The target is single-stranded DNA-binding protein from Caulobacterales.

Target sequence: MLNKVQLIGFTGAEPEIRTIASGQKVATLRVATSRYTKKGGERKDYTTWHQVEIWNQGTVNWLASKPLAKGAKVFVEGEIRHDRHTDKTGQERSLSKVMVATPQHELKSLDRPDANPEPDEG

Starting binder sequence: GSERELERLLERRRMLRIMRASVREMREEARRSGDEFDRREWEEARPMYLGFRDMLRERIRAFLQ

Predicted starting complex, target first:
């Protein structure tokens, strides 16, 4: 079985970090990616606004200590999940998320010239 | 330093233009369709675009000092 998503894109806001009842921290982050089509000389751009949810505690702790700036360029490797909930009208809603949860998943900043996150170089 | 920052700003400026076009099209599609899904997509994308725009304005201002 394979469930793998990879994204390279830009954040629009700083990550939100919250503590749940168990004491674990969970981070959320929105990442924008784009593609274009070119037909008949016309370019049309498409943006997808992904929700990324981070449960990997090492990654959440990294974000807490070295927060990503707004507009950071990031690489994400995770898996897709579709959450369902019922709204107050009784209608089912679906939300697609990219989950960064296991040690094999990854979130890193690409704001270095070499495209890899670096330890603090100061 | 300032060469790398300029490259990063230019890349983000291109992305900002793409984001703006996307949000405008999502708004028009939501108006045209009346579809709740299209309206929700636009409403979720718009604040992220505005946040990215505001960040870029600040970062350009700091770069120019």

All structures, and all verdicts on whether binding rises, falls or holds, are computed rather than measured.

## Trial 1

Problem: Might a binder with M to V at position 19 and M to N at position 55 be expected to bind more poorly than the starting design?

Solution: Yes, poorer binding is expected. Position 19, in the first helix, still touches target W49. In the second helix, M55 lies against target K70 and G71, while N55 keeps only K70. Shorter side chains may cover the surface less well, but neither replacement is tested alone. The starting design remains the running best.

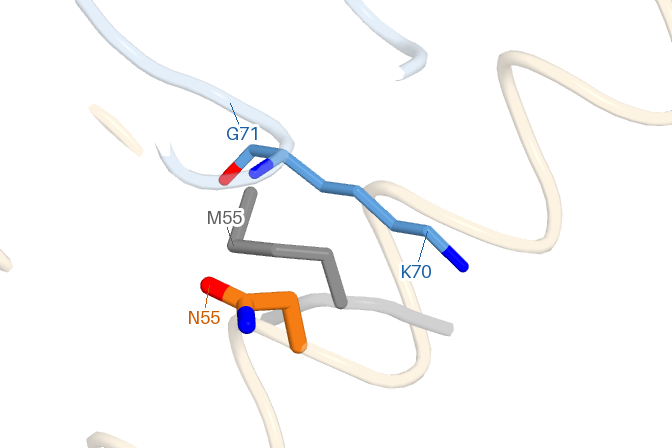
M to N at position 55, with the old side chain gray, the new one orange, and target K70 and G71 blue. Here and below, any dashes link polar atoms that lie close in one sampled model; the text goes by what most predictions agree on, which may be fewer bonds.

## Trial 2

Problem: Is M to W at both positions 15 and 55 a neutral change for binding?

Solution: No, it is predicted to be very detrimental. Binder M15 fits against target F10, A32, T33 and S34, and M55 against target K70 and G71. The variant cannot be placed reliably, perhaps because a rigid, bulky ring does not fit at one or both sites.

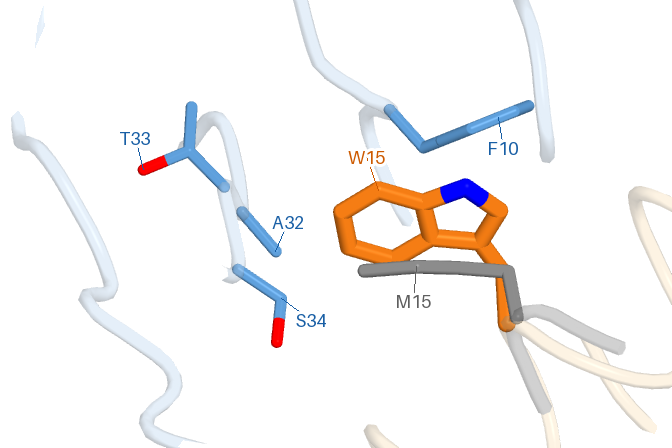
M to W at position 15, beside target F10, A32, T33 and S34.

## Trial 3

Problem: Does R to L at position 8, with E to Q at position 11, improve or worsen binding?

Solution: It worsens predicted binding. L8 loses the hydrogen bond that R8 makes to the backbone of target D111. Q11 hydrogen-bonds to target K73, but gives up the salt bridge there and the packing against target F10. Charged side chains seem to suit this patch.

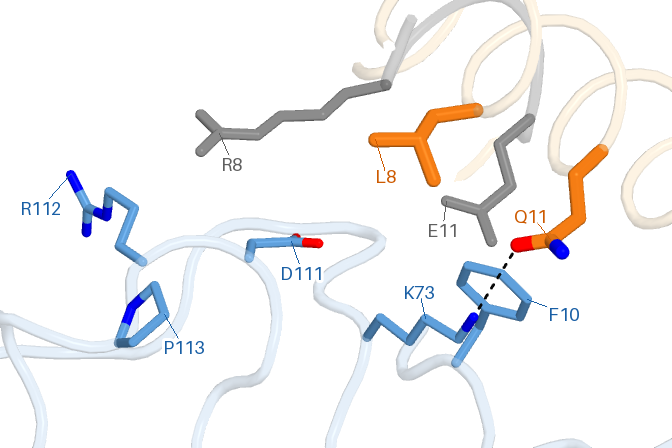
R to L at position 8 and E to Q at position 11, near target F10, K73 and D111.

## Trial 4

Problem: The budget covers only variants that improve binding. Does M to Y at position 26 qualify?

Solution: It doesn't; predicted binding goes down. M26, in the binder's first helix, only grazes target W49, and the tyrosine variant has no dependable placement. So light a contact does not explain the loss.

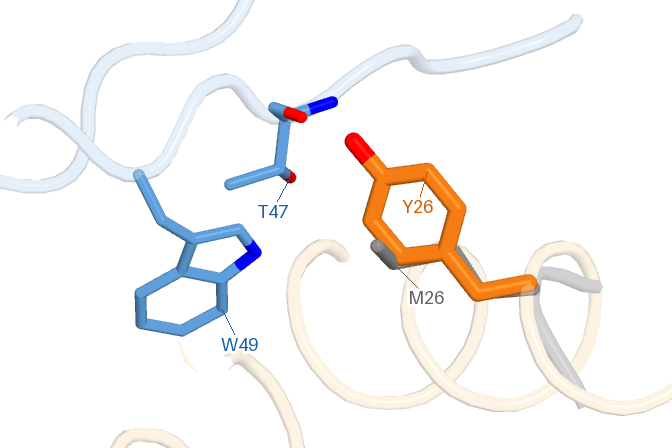
M to Y at position 26, laid onto the earlier design's pose near target T47 and W49.

## Trial 5

Problem: Is R to E at position 40, with E to A at position 44, predicted to improve on the running best?

Solution: Yes, it is an improvement. In the binder's second helix, R40 has no lasting partner, whereas E40 hydrogen-bonds to target H85. A44 gives up a salt bridge with target R30 and now just brushes it. Elsewhere, binder S22 gains a hydrogen bond to target W49. This trial cannot divide the credit, and both replacements are carried forward.

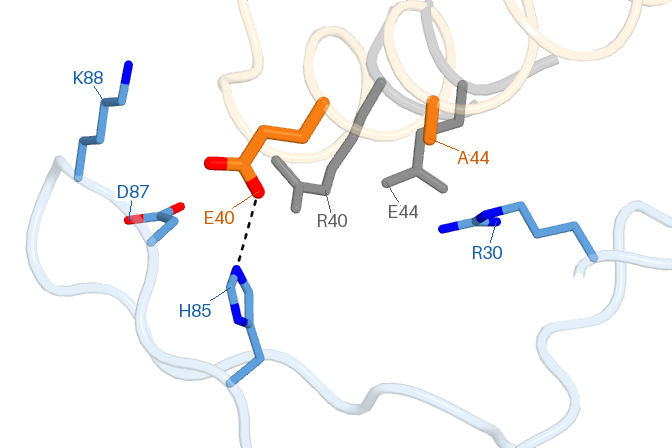
R to E at position 40 and E to A at position 44, near target R30, H85, D87 and K88.

## Trial 6

Problem: Might E to H at position 11, with R to M at position 59, be expected to weaken binding?

Solution: Yes, much poorer binding is expected. Binder E11 rests on target F10 and forms a salt bridge with target K73, while the largely uncharged H11 hardly reaches either. Position 59 has no stable contact before or after, so position 11 is the likelier cause.

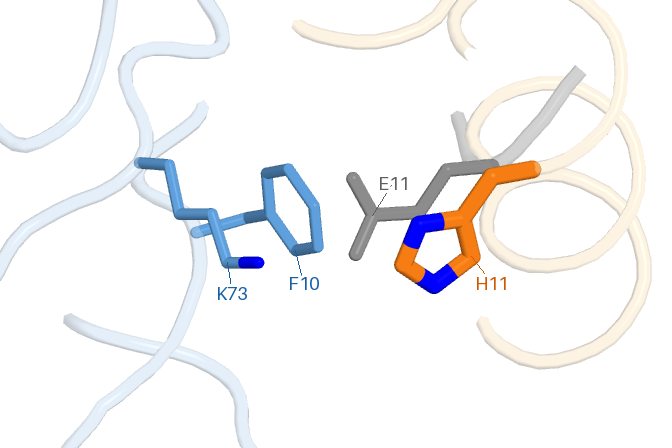
E to H at position 11, beside target F10 and K73.

## Trial 7

Problem: Is S to A at position 22, with A to M at position 45, neutral as far as binding goes?

Solution: No, it is computed to be highly detrimental. Binder S22 touches target T47 and hydrogen-bonds to target W49, which binder A45 also meets. No convincing complex emerges for the variant. The missing hydroxyl, crowding by methionine, or both could be responsible.

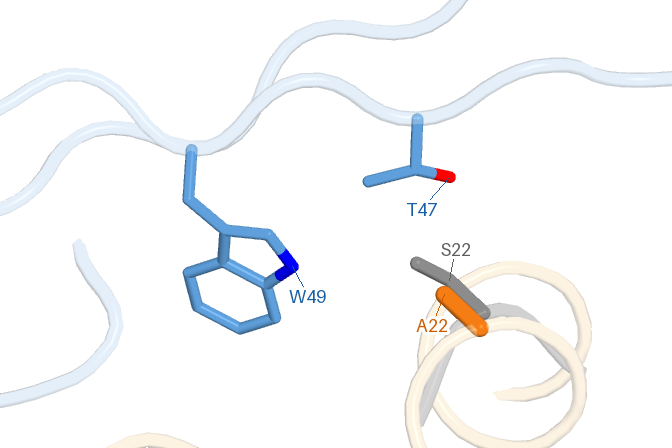
S to A at position 22, beside target T47 and W49.

## Trial 8

Problem: Does F to L at position 52 improve or worsen binding?

Solution: It greatly worsens predicted binding. F52, in the binder's second helix, lies against target F10, G12 and G71, and with leucine the binder's placement becomes uncertain. A flat ring probably covers the neighboring ring and glycine backbone better than a smaller, branched side chain.

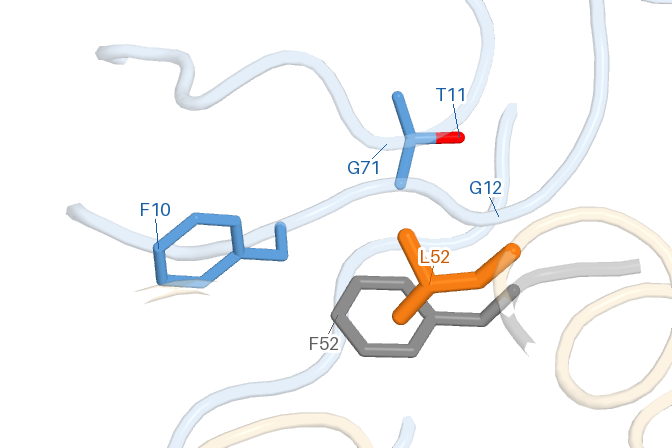
F to L at position 52, near target F10, T11, G12 and G71.

## Trial 9

Problem: If only improvements are worth making, does A to W at position 44, with A to Y at position 45, qualify?

Solution: It doesn't; modelled binding falls. Binder A44 skims target R30, and A45 touches target W49. The new W44 packs and hydrogen-bonds with target R30 and Q51, while Y45 meets target R30 and W49. These added contacts do not account for the decline.

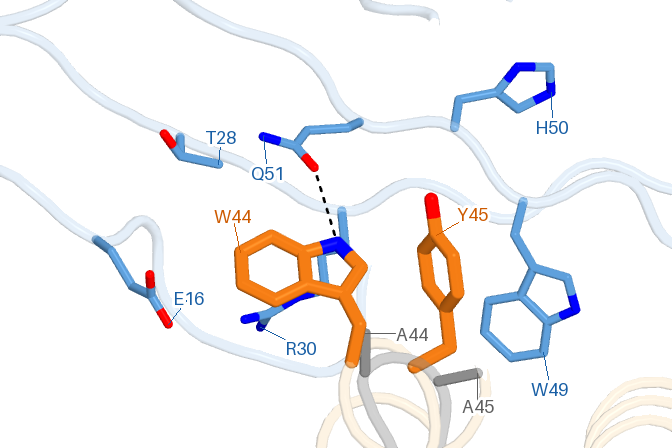
A to W at position 44 and A to Y at position 45, near target R30, W49 and Q51.

## Trial 10

Problem: Is S to F at position 22, with Y to M at position 49, predicted to beat the running best?

Solution: No, it is a large step backward, with no trustworthy bound arrangement. Binder S22 sits against target T47 and W49, where phenylalanine would remove a hydrogen bond and may not fit. Binder Y49 only brushes target W49, though its replacement may also matter.

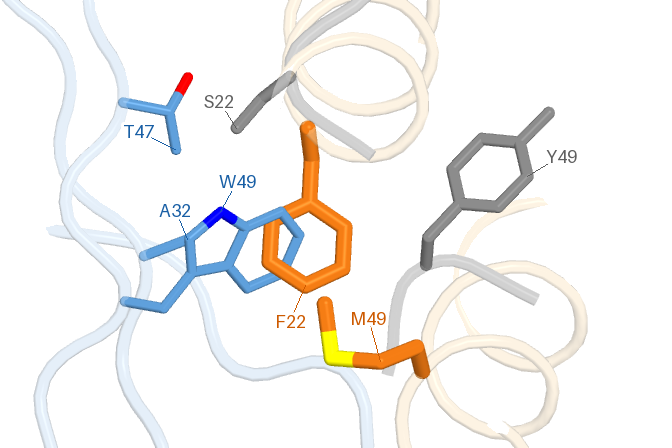
S to F at position 22 and Y to M at position 49, laid onto the earlier design's pose near target A32, T47 and W49.

## Trial 11

Problem: Might M to G at position 26, with D to S at position 35, bind the target more poorly?

Solution: Yes, poorer binding is expected. G26 loses the packing that M26 now makes against target W49, and binder S22 and V23 lose their contacts with that ring too. In the binder's loop, S35 drops the salt bridge from D35 to target R93. Either loss could matter, and glycine may also loosen the helix.

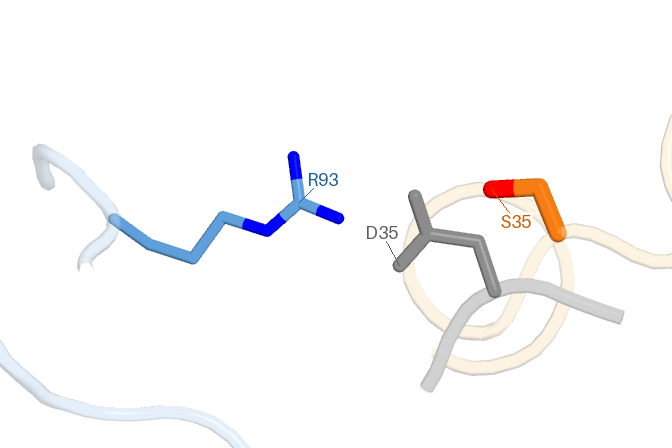
D to S at position 35, beside target R93.

## Trial 12

Problem: Is M to F at position 48 a neutral replacement?

Solution: No, it is predicted to be beneficial. From the binder's second helix, F48 meets the same target residues as M48: T11, G12, R30, V31, A32 and W49. A broad, rigid ring plausibly fills this site more snugly than a flexible chain. F48 is carried forward.

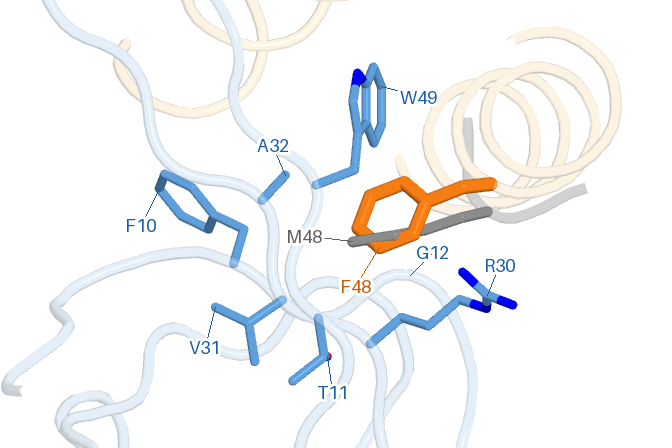
M to F at position 48, among target T11, G12, R30, V31, A32 and W49.

## Trial 13

Problem: Does E to R at position 40 improve or worsen binding?

Solution: Neither; it looks neutral in the prediction. By now binder E40 only skims target H85 and K88, and R40 is similarly loose beside target D87 and K88. Charge here seems to matter little, hinting that position 44 contributed to the gain in trial 5. The running best keeps E40.

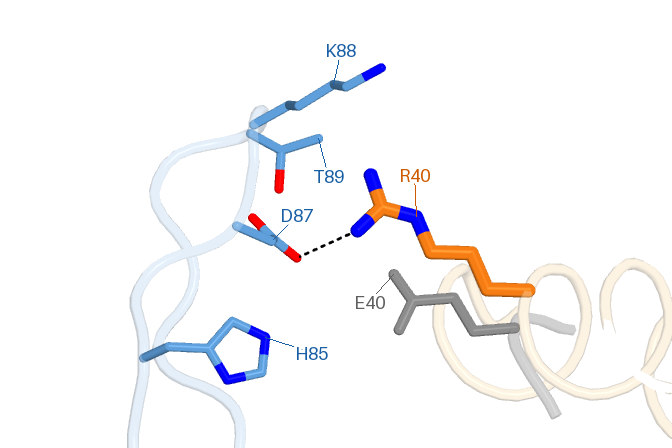
E to R at position 40, near target H85, D87 and K88.

## Trial 14

Problem: With a budget only for stronger binders, does D to W at position 35, with F to Q at position 37, qualify?

Solution: It doesn't; predicted binding is flat. W35 loses the salt bridge to target R93, while Q37 lies against that arginine as F37 does. The bridge may be dispensable, or the replacements may offset each other. Neither is kept.

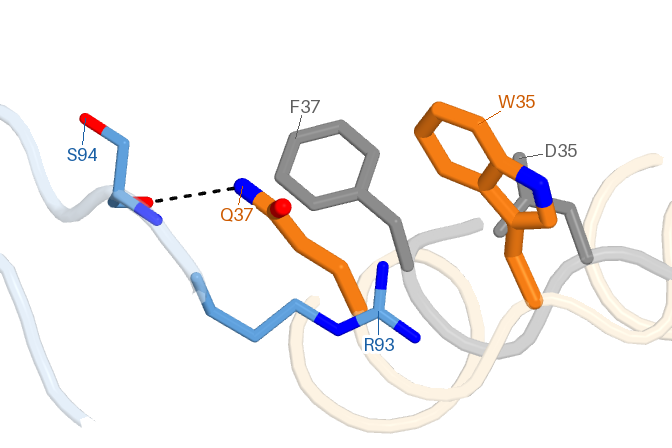
D to W at position 35 and F to Q at position 37, near target R93 and S94.

## Trial 15

Problem: Is E to Q at position 11, with A to E at position 45, predicted to improve on the running best?

Solution: No, it is a major step backward, and the binder finds no reliable position. Q11 cannot keep the salt bridge to target K73, and E45 puts a larger, charged group where alanine meets target W49. Both are plausible causes.

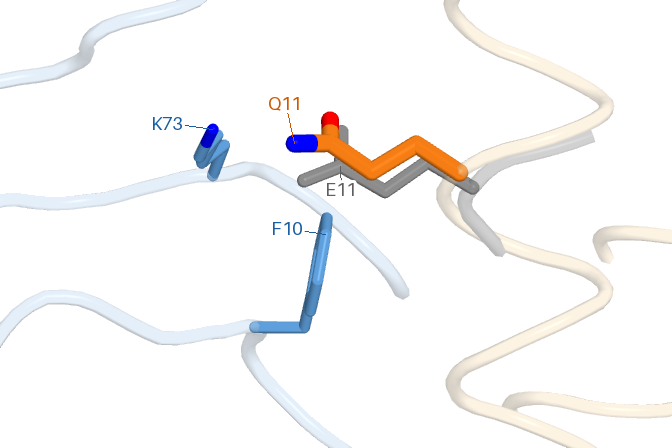
E to Q at position 11, beside target F10 and K73.

## Trial 16

Problem: Might F to A at position 52 be expected to weaken binding?

Solution: Yes, far weaker binding is expected. Binder F52 covers target F10 and G71, and with alanine the complex is poorly defined. Together with the leucine result, this suggests that the site needs the ring's size and shape.

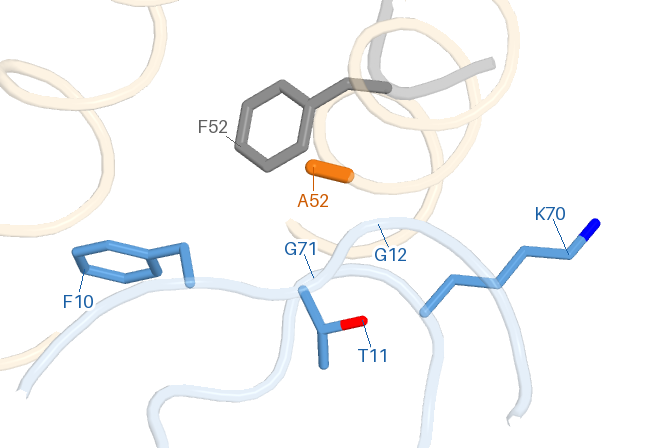
F to A at position 52, near target F10, G12 and G71.

## Trial 17

Problem: Is M to Q at position 19, with D to E at position 35, a neutral change?

Solution: No, it is predicted to be strongly detrimental, leaving no credible placement. Binder M19 packs against target W49, and D35 pairs with target R93. E35 keeps the negative charge, so suspicion falls mainly on putting a polar amide against the tryptophan.

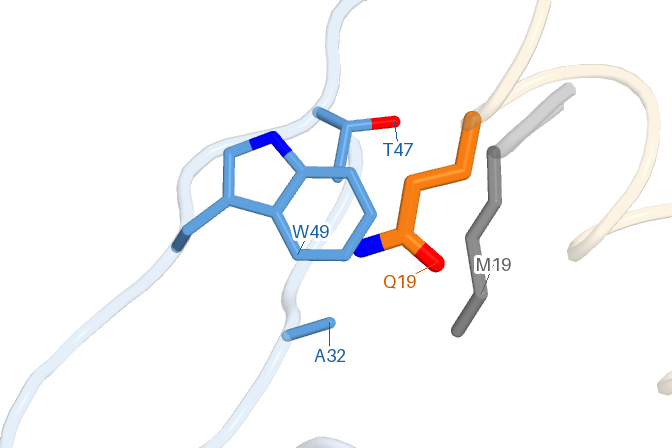
M to Q at position 19, laid onto the earlier design's pose near target A32, T47 and W49.

## Trial 18

Problem: Does F to A at position 37, with A to S at position 44, improve or worsen binding?

Solution: It improves predicted binding. The smaller A37 still touches target R93, and S44 turns a glancing contact with target R30 into a hydrogen bond. Binder S22 also gains a hydrogen bond to the backbone of target T47 and packs against target W49 again. A small polar residue may suit position 44, though neither replacement is isolated. Both are carried forward.

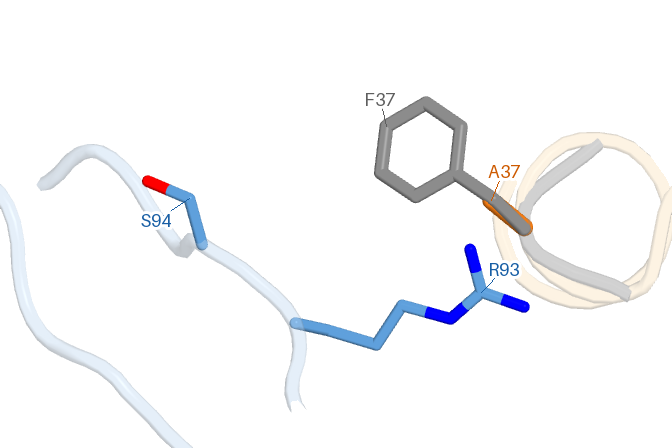
F to A at position 37, beside target R93 and S94.

## The overall best

The best design combines A37, E40, S44 and F48. It is predicted to bind far better than the starting design, and its interface is modelled with confidence.

Final binder sequence: GSERELERLLERRRMLRIMRASVREMREEARRSGDEADREEWESARPFYLGFRDMLRERIRAFLQ

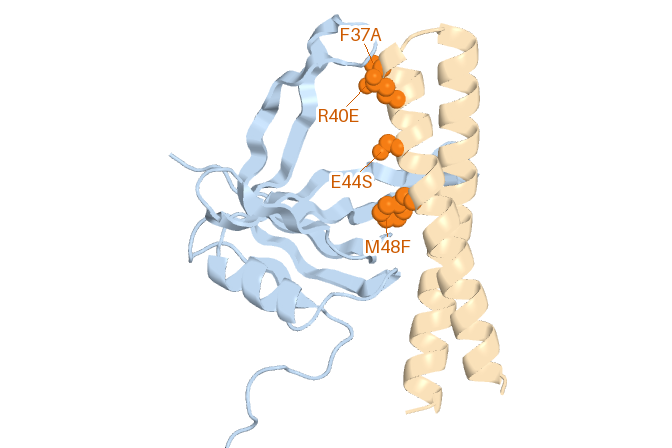
The final complex, with the target pale blue, the binder pale orange, and side chains that differ from the start as orange spheres.

## What this target wants

The predictions favor a nonpolar core laid across the target's strands. Phenylalanine has the clearest support, at binder position 48 between target T11, A32 and W49, and at position 52 against target F10 and G71. The best design also keeps M15 beside target F10, and surrounds target W49 with M19, V23, M26 and the small S22 and A45.

Around that core, they favor matched polar partners: binder E11 for target K73, binder R8 and R12 for target D111, and serines at positions 22 and 44 for target T47 and R30. Binder positions 35, 37 and 40 appear more tolerant.

They disfavor leucine or alanine at binder position 52 and tyrosine at 26. Paired replacements also argue, less directly, against removing the charge at 11, replacing methionine at 19 or 55, and putting bulky side chains at 15, 22, 44 or 45, even where these add contacts.